Side-chain substitutions in a nanobody modelled against a Marinobacter AraC family regulator

The target was an AraC family transcriptional regulator from an unclassified Marinobacter, possibly a single domain of it, and the starting design was a 124-residue nanobody. All structures and outcomes described here were computed, and none was measured.

Target sequence: MLLLLIQLLHERHGQKLNLDRRVSAAKQFLDDNFHRKITTMELSALAHLSTRQLNDLFRNQVGMTPHQYLTELRMKESWRLLEQSDLNIQRIADAVGYASLSSFSDRFARHFGKSPRYFRRKPE

Starting design: QVQLQESGGGLVQAGGSLRLSCAASGRGFGLYIMGWFRQAPGKEREFVAAISAGGDATYDADSVKGRFAISRDNAKNTVYLQMNSLKPEDTAVYYCAAFDPLSLRVRPEDADYWGQGTQVTVSS

Residues are numbered sequentially along each chain, without an antibody numbering scheme. In the starting model, CDR1 lay against target K76, W79 and F112, with binder R27 forming a salt bridge to E83. In CDR2, D56 paired with target R107. CDR3 set L102 among target Y69, E72, L73 and K76, and paired D100 with K76. The framework also took part, notably through N74 at target R110 and H111. Each variant was built on, and compared with, the best design so far, termed the current lead.

1. In silico, Y59S in CDR2 together with R107N in CDR3 lowered affinity for the target. Binder Y59 had packed on target M1 and binder R107 on E11, but neither shorter replacement kept a steady contact, and the pose shifted. Lost reach was a plausible cause, although the two effects could not be separated. The starting design remained the lead.

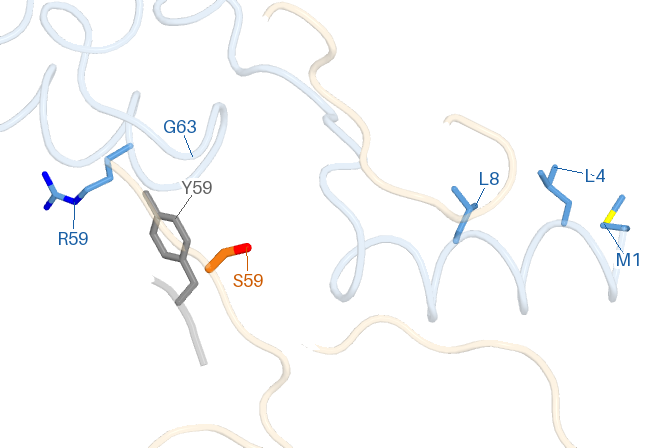
Y59S near target M1, L4, L8, R59 and G63, with the old side chain in gray, the new one in orange and target residues in blue, as in all close-ups. The close-ups each come from a single predicted structure, whose polar contacts are dashed; a bond that most other predictions lack is treated as absent in the text.

2. The predicted outcome of D56N in CDR2 with R107I in CDR3 was a loss of binding. Neutralizing binder D56 removed its salt bridge to target R107 and left only a glancing contact with Q68. Binder I107 did not take over the packing on E11, and the pose again moved. Either substitution could have been responsible, and neither was kept.

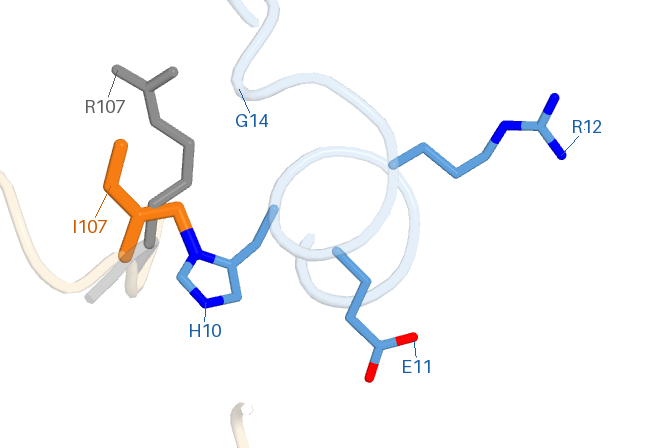
Binder R107I with target H10, E11, R12 and G14.

3. Swapping in P101W in CDR3 gave what was predicted to be a stronger binder. The proline had packed on target E72, whereas the much larger tryptophan lay against H13 and Q15. The pose shifted, giving up some contacts of binder N74 and L104 but gaining backbone hydrogen bonds from binder G30, L31 and A53 to target H111, K76 and E72, respectively. The benefit probably reflected both the broad aromatic surface and this reseating. The variant became the current lead.

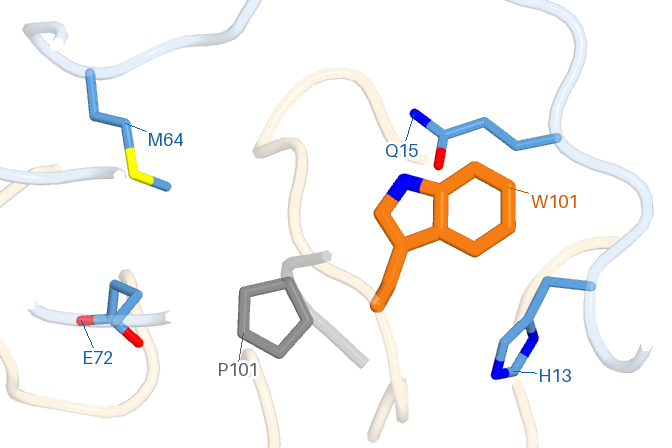
P101W with target H13, Q15, M64 and E72.

4. With A53G in CDR2 and S103N in CDR3, modelled target engagement improved over the current lead. Glycine preserved the backbone hydrogen bond to target E72. Binder S103 had packed on target L17 and bonded to the backbone of V62; the longer asparagine bonded to the backbone of Q61 and packed on V62, while binder R105 gained packing on Q61. CDR3 may thus have fitted this helix better, but neither substitution was tested alone. Both were carried forward in the new lead.

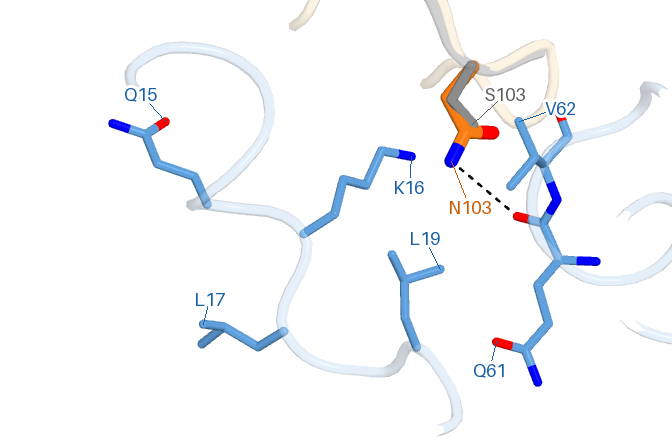
S103N with target Q15, K16, L17, L19, Q61 and V62.

5. Applied to the current lead, G53Q in CDR2 with D100G in CDR3 was predicted to disfavor binding. Glutamine packed on target E72 in place of the backbone hydrogen bond, and removing the aspartate abolished the salt bridge to target K76. Binder L102 also lost its packing on both residues. The pair seemed to loosen the center of the interface and was discarded.

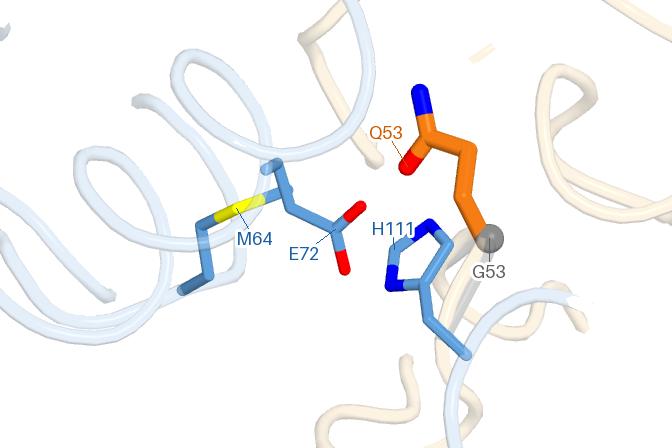
G53Q with target M64, E72 and H111.

6. Binding was computed for G30L in CDR1, which hurt it severely. The glycine backbone had hydrogen-bonded to target H111, but with leucine no reliable pose emerged. Glycine permits close approach and backbone angles unfavorable to other residues, and either property may have mattered. The lead was unchanged.

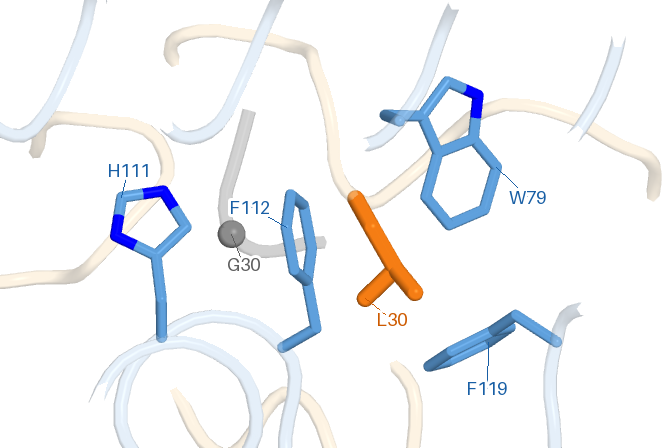
G30L with target W79, H111, F112 and F119.

7. In silico, R105T in CDR3 sharply lowered affinity. The arginine had packed along target Q61 and donated a hydrogen bond to the backbone of N60, and the short, branched threonine did neither. The pose shifted, and despite new contacts elsewhere, binder W101 left target H13 while L31 and G53 lost their backbone bonds. The arginine therefore appeared to anchor the loop, and it was retained.

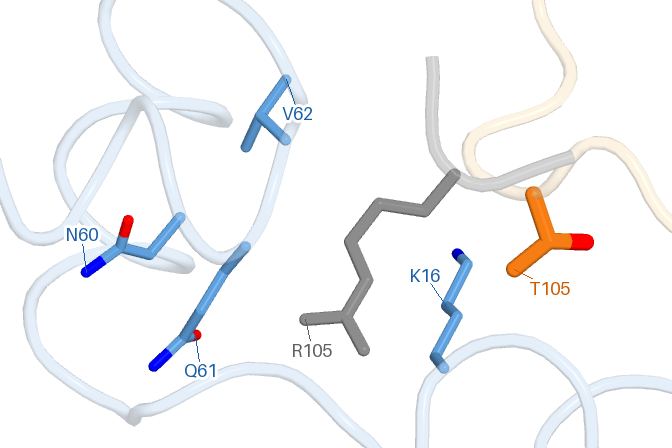
R105T with target K16, N60, Q61 and V62.

8. The computed outcome of T58E in CDR2 with D112S in CDR3 was no real change in binding. Binder position 58 only grazed target G63 with either side chain, and serine gave up the aspartate's marginal contact with target R12. Both sites appeared peripheral. The bond from binder L31 to target K76 and the packing of L102 on E72 also lapsed without evident cost. The lead stayed as it was.

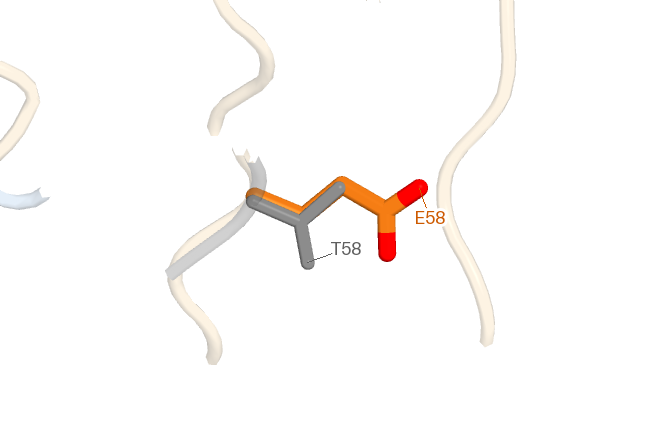
T58E, with no target residue close enough to be drawn.

9. Swapping in G30H in CDR1 left a far weaker binder, according to the prediction. As with leucine, no dependable pose was found to replace the one in which glycine bonded to target H111. Similar results from an aliphatic chain and a polar ring suggested a constraint of space or backbone shape rather than polarity. Glycine was kept.

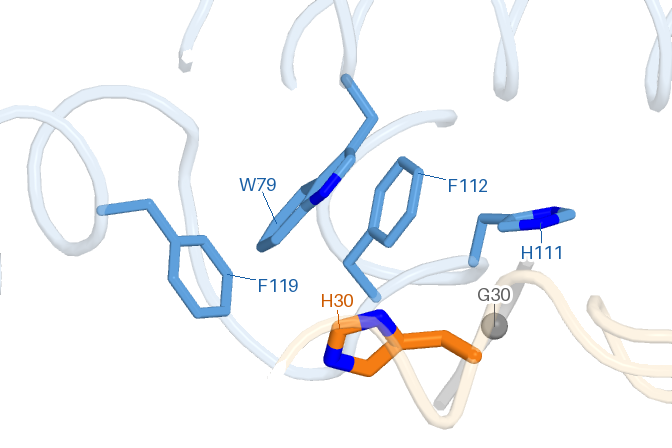
G30H with target W79, H111, F112 and F119.

10. With D100E and D110E, both in CDR3, predicted engagement was comparable to that of the current lead. Binder E100 met target K76 through a backbone hydrogen bond instead of a salt bridge, and L31 lost its own bond to that lysine. Binder position 110 lost only a faint contact with target K16. The salt bridge thus seemed replaceable when both charges were conserved, but the pair was not adopted.

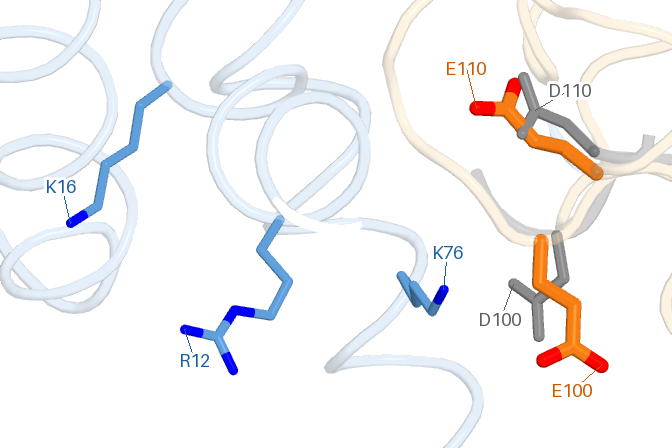
Binder D100E and D110E with target R12, K16 and K76.

11. Applied to the current lead, L102I in CDR3 was neutral for modelled binding. Isoleucine kept the packing on target Y69, E72, L73 and K76 and added M64, while binder D56 gained a salt bridge to target R110. The site apparently accepted either hydrophobic isomer, and the extra contacts brought no clear advantage. Leucine was retained.

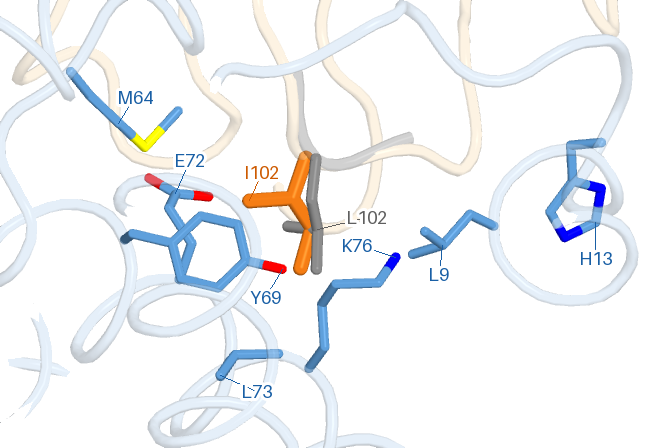
L102I with target L9, H13, M64, Y69, E72, L73 and K76.

12. Binding was modelled for G28R in CDR1, which neither helped nor hurt it. Glycine had merely brushed target W79 and F112, whereas arginine packed on W79 and formed a salt bridge with E83. Binder R27 also gained packing on target F119. Since R27 had already engaged W79 and E83, a second arginine may have been redundant, and it was not carried forward.

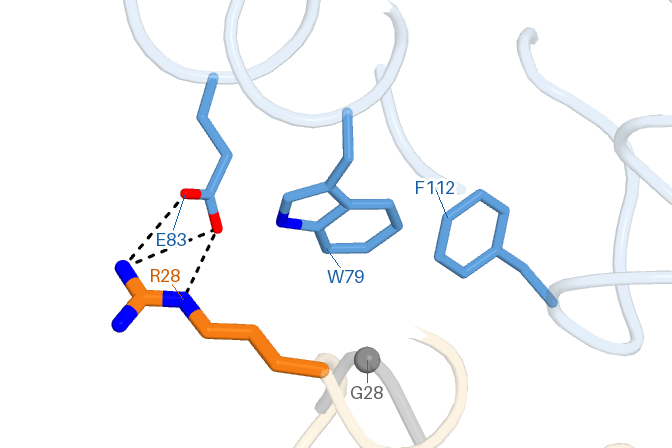
G28R with target W79, E83 and F112.

13. In silico, G30F in CDR1 with W101S in CDR3 greatly lowered affinity. Phenylalanine packed on target W79 and F112, but the backbone bond to H111 disappeared. Serine kept none of the tryptophan's packing, which in the lead involved target R12 and H13. Earlier single substitutions made both changes likely contributors, although their shares were unknown. Neither was kept.

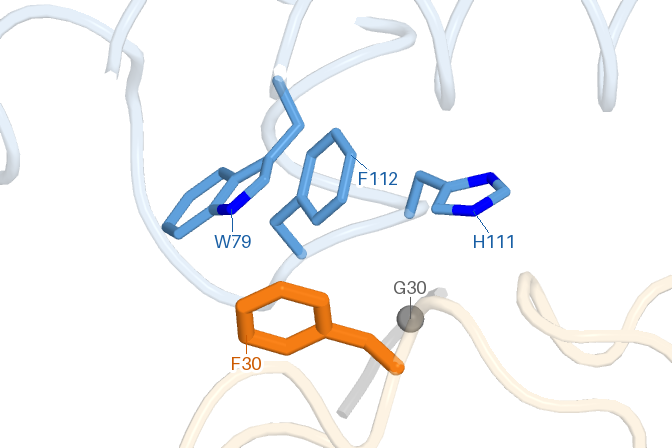
G30F with target W79, H111 and F112.

14. The predicted outcome of R27N in CDR1 was essentially unchanged binding. Asparagine still packed on target W79 and also met F119, but lost the salt bridge to E83. That ion pair seemed to contribute little, as is common where charges are exposed to water. The lead kept its arginine.

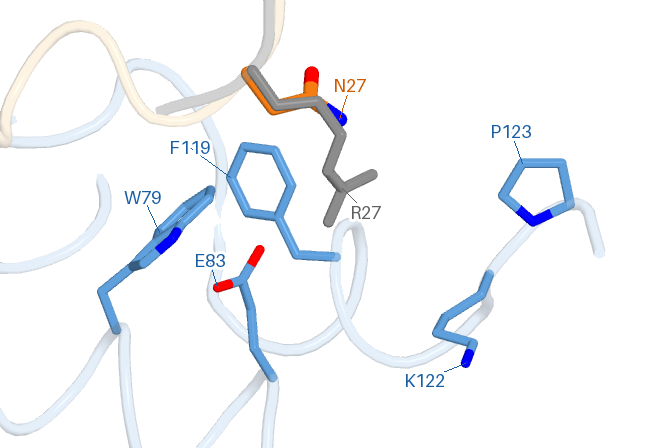
R27N with target W79, E83, F119, K122 and P123.

15. Swapping in G54P in CDR2 produced a much weaker binder in the model. Proline packed on target E72 and H111 but, having no amide hydrogen, could not donate a backbone bond to E72 in place of glycine. The pose shifted, and binder L31, G53 and D56 lost their backbone bonds to target K76, E72 and Q68. New packing elsewhere apparently failed to compensate, and the substitution was dropped.

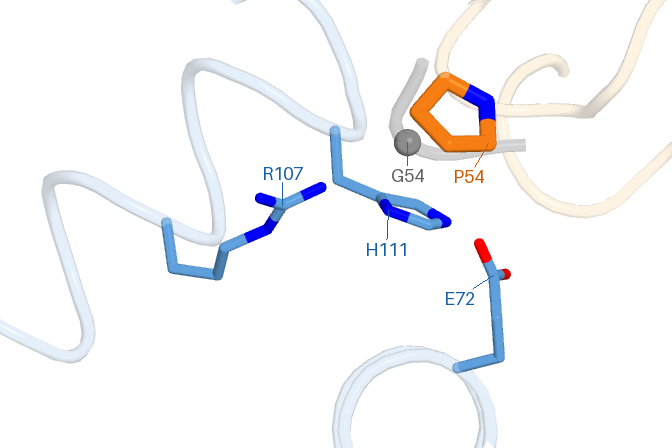
G54P with target E72, R107 and H111.

16. With R27Y in CDR1 and G53H in CDR2, computed engagement fell far below that of the current lead. Arginine had contacted target W79 and E83, and glycine had bonded to E72, but the variant gave no trustworthy pose from which to read new contacts. Crowding at binder position 53 would agree with the glutamine variant, although a role for tyrosine could not be excluded. The pair was not adopted.

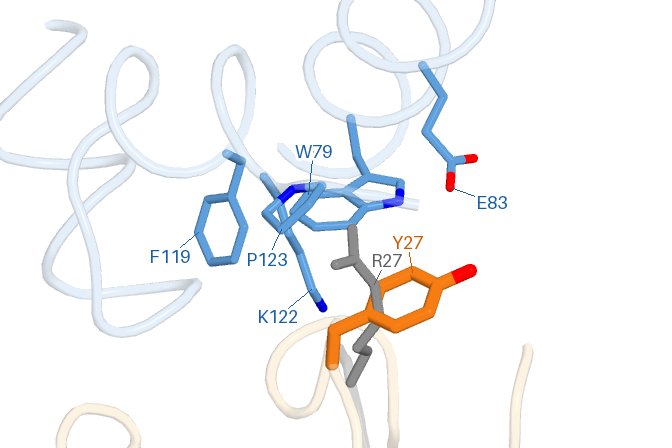
R27Y with target W79, E83, F119, K122 and P123.

The best design overall was variant 4, carrying A53G, P101W and S103N. Its interface was modelled with confidence, and its predicted binding was far better than that of the starting design.

Final design: QVQLQESGGGLVQAGGSLRLSCAASGRGFGLYIMGWFRQAPGKEREFVAAISGGGDATYDADSVKGRFAISRDNAKNTVYLQMNSLKPEDTAVYYCAAFDWLNLRVRPEDADYWGQGTQVTVSS

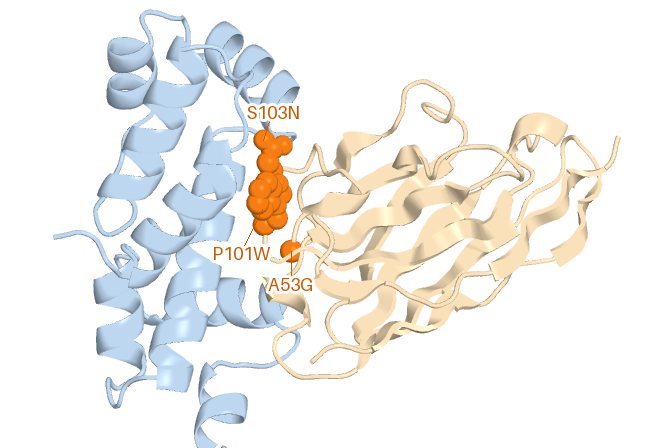
The final complex, with the target in pale blue, the binder in pale orange and side chains that differ from the start as orange spheres.

For this target, the predictions favored a CDR3 with a large aromatic at binder position 101 against target R12 and H13, and leucine or isoleucine at 102 against Y69, E72, L73 and K76. They also favored the long hydrogen-bond donor R105 at target N60 and Q61. Binder N103 and G53 were supported only as a pair. Either acidic residue served at binder position 100, beside target K76, while L31 on K76, W79 and F112 was present throughout but never varied.

Elsewhere, the predictions favored close backbone contact, with glycine at binder position 30 against target H111 and small residues at 53 and 54 against E72. Extra charge pairing with target E83 and changes at peripheral sites offered no computed gain. The changes to avoid were bulky side chains at binder position 30, proline at 54, threonine at 105 and, less certainly, enlargement of 53 or removal of the acids at 56 and 100.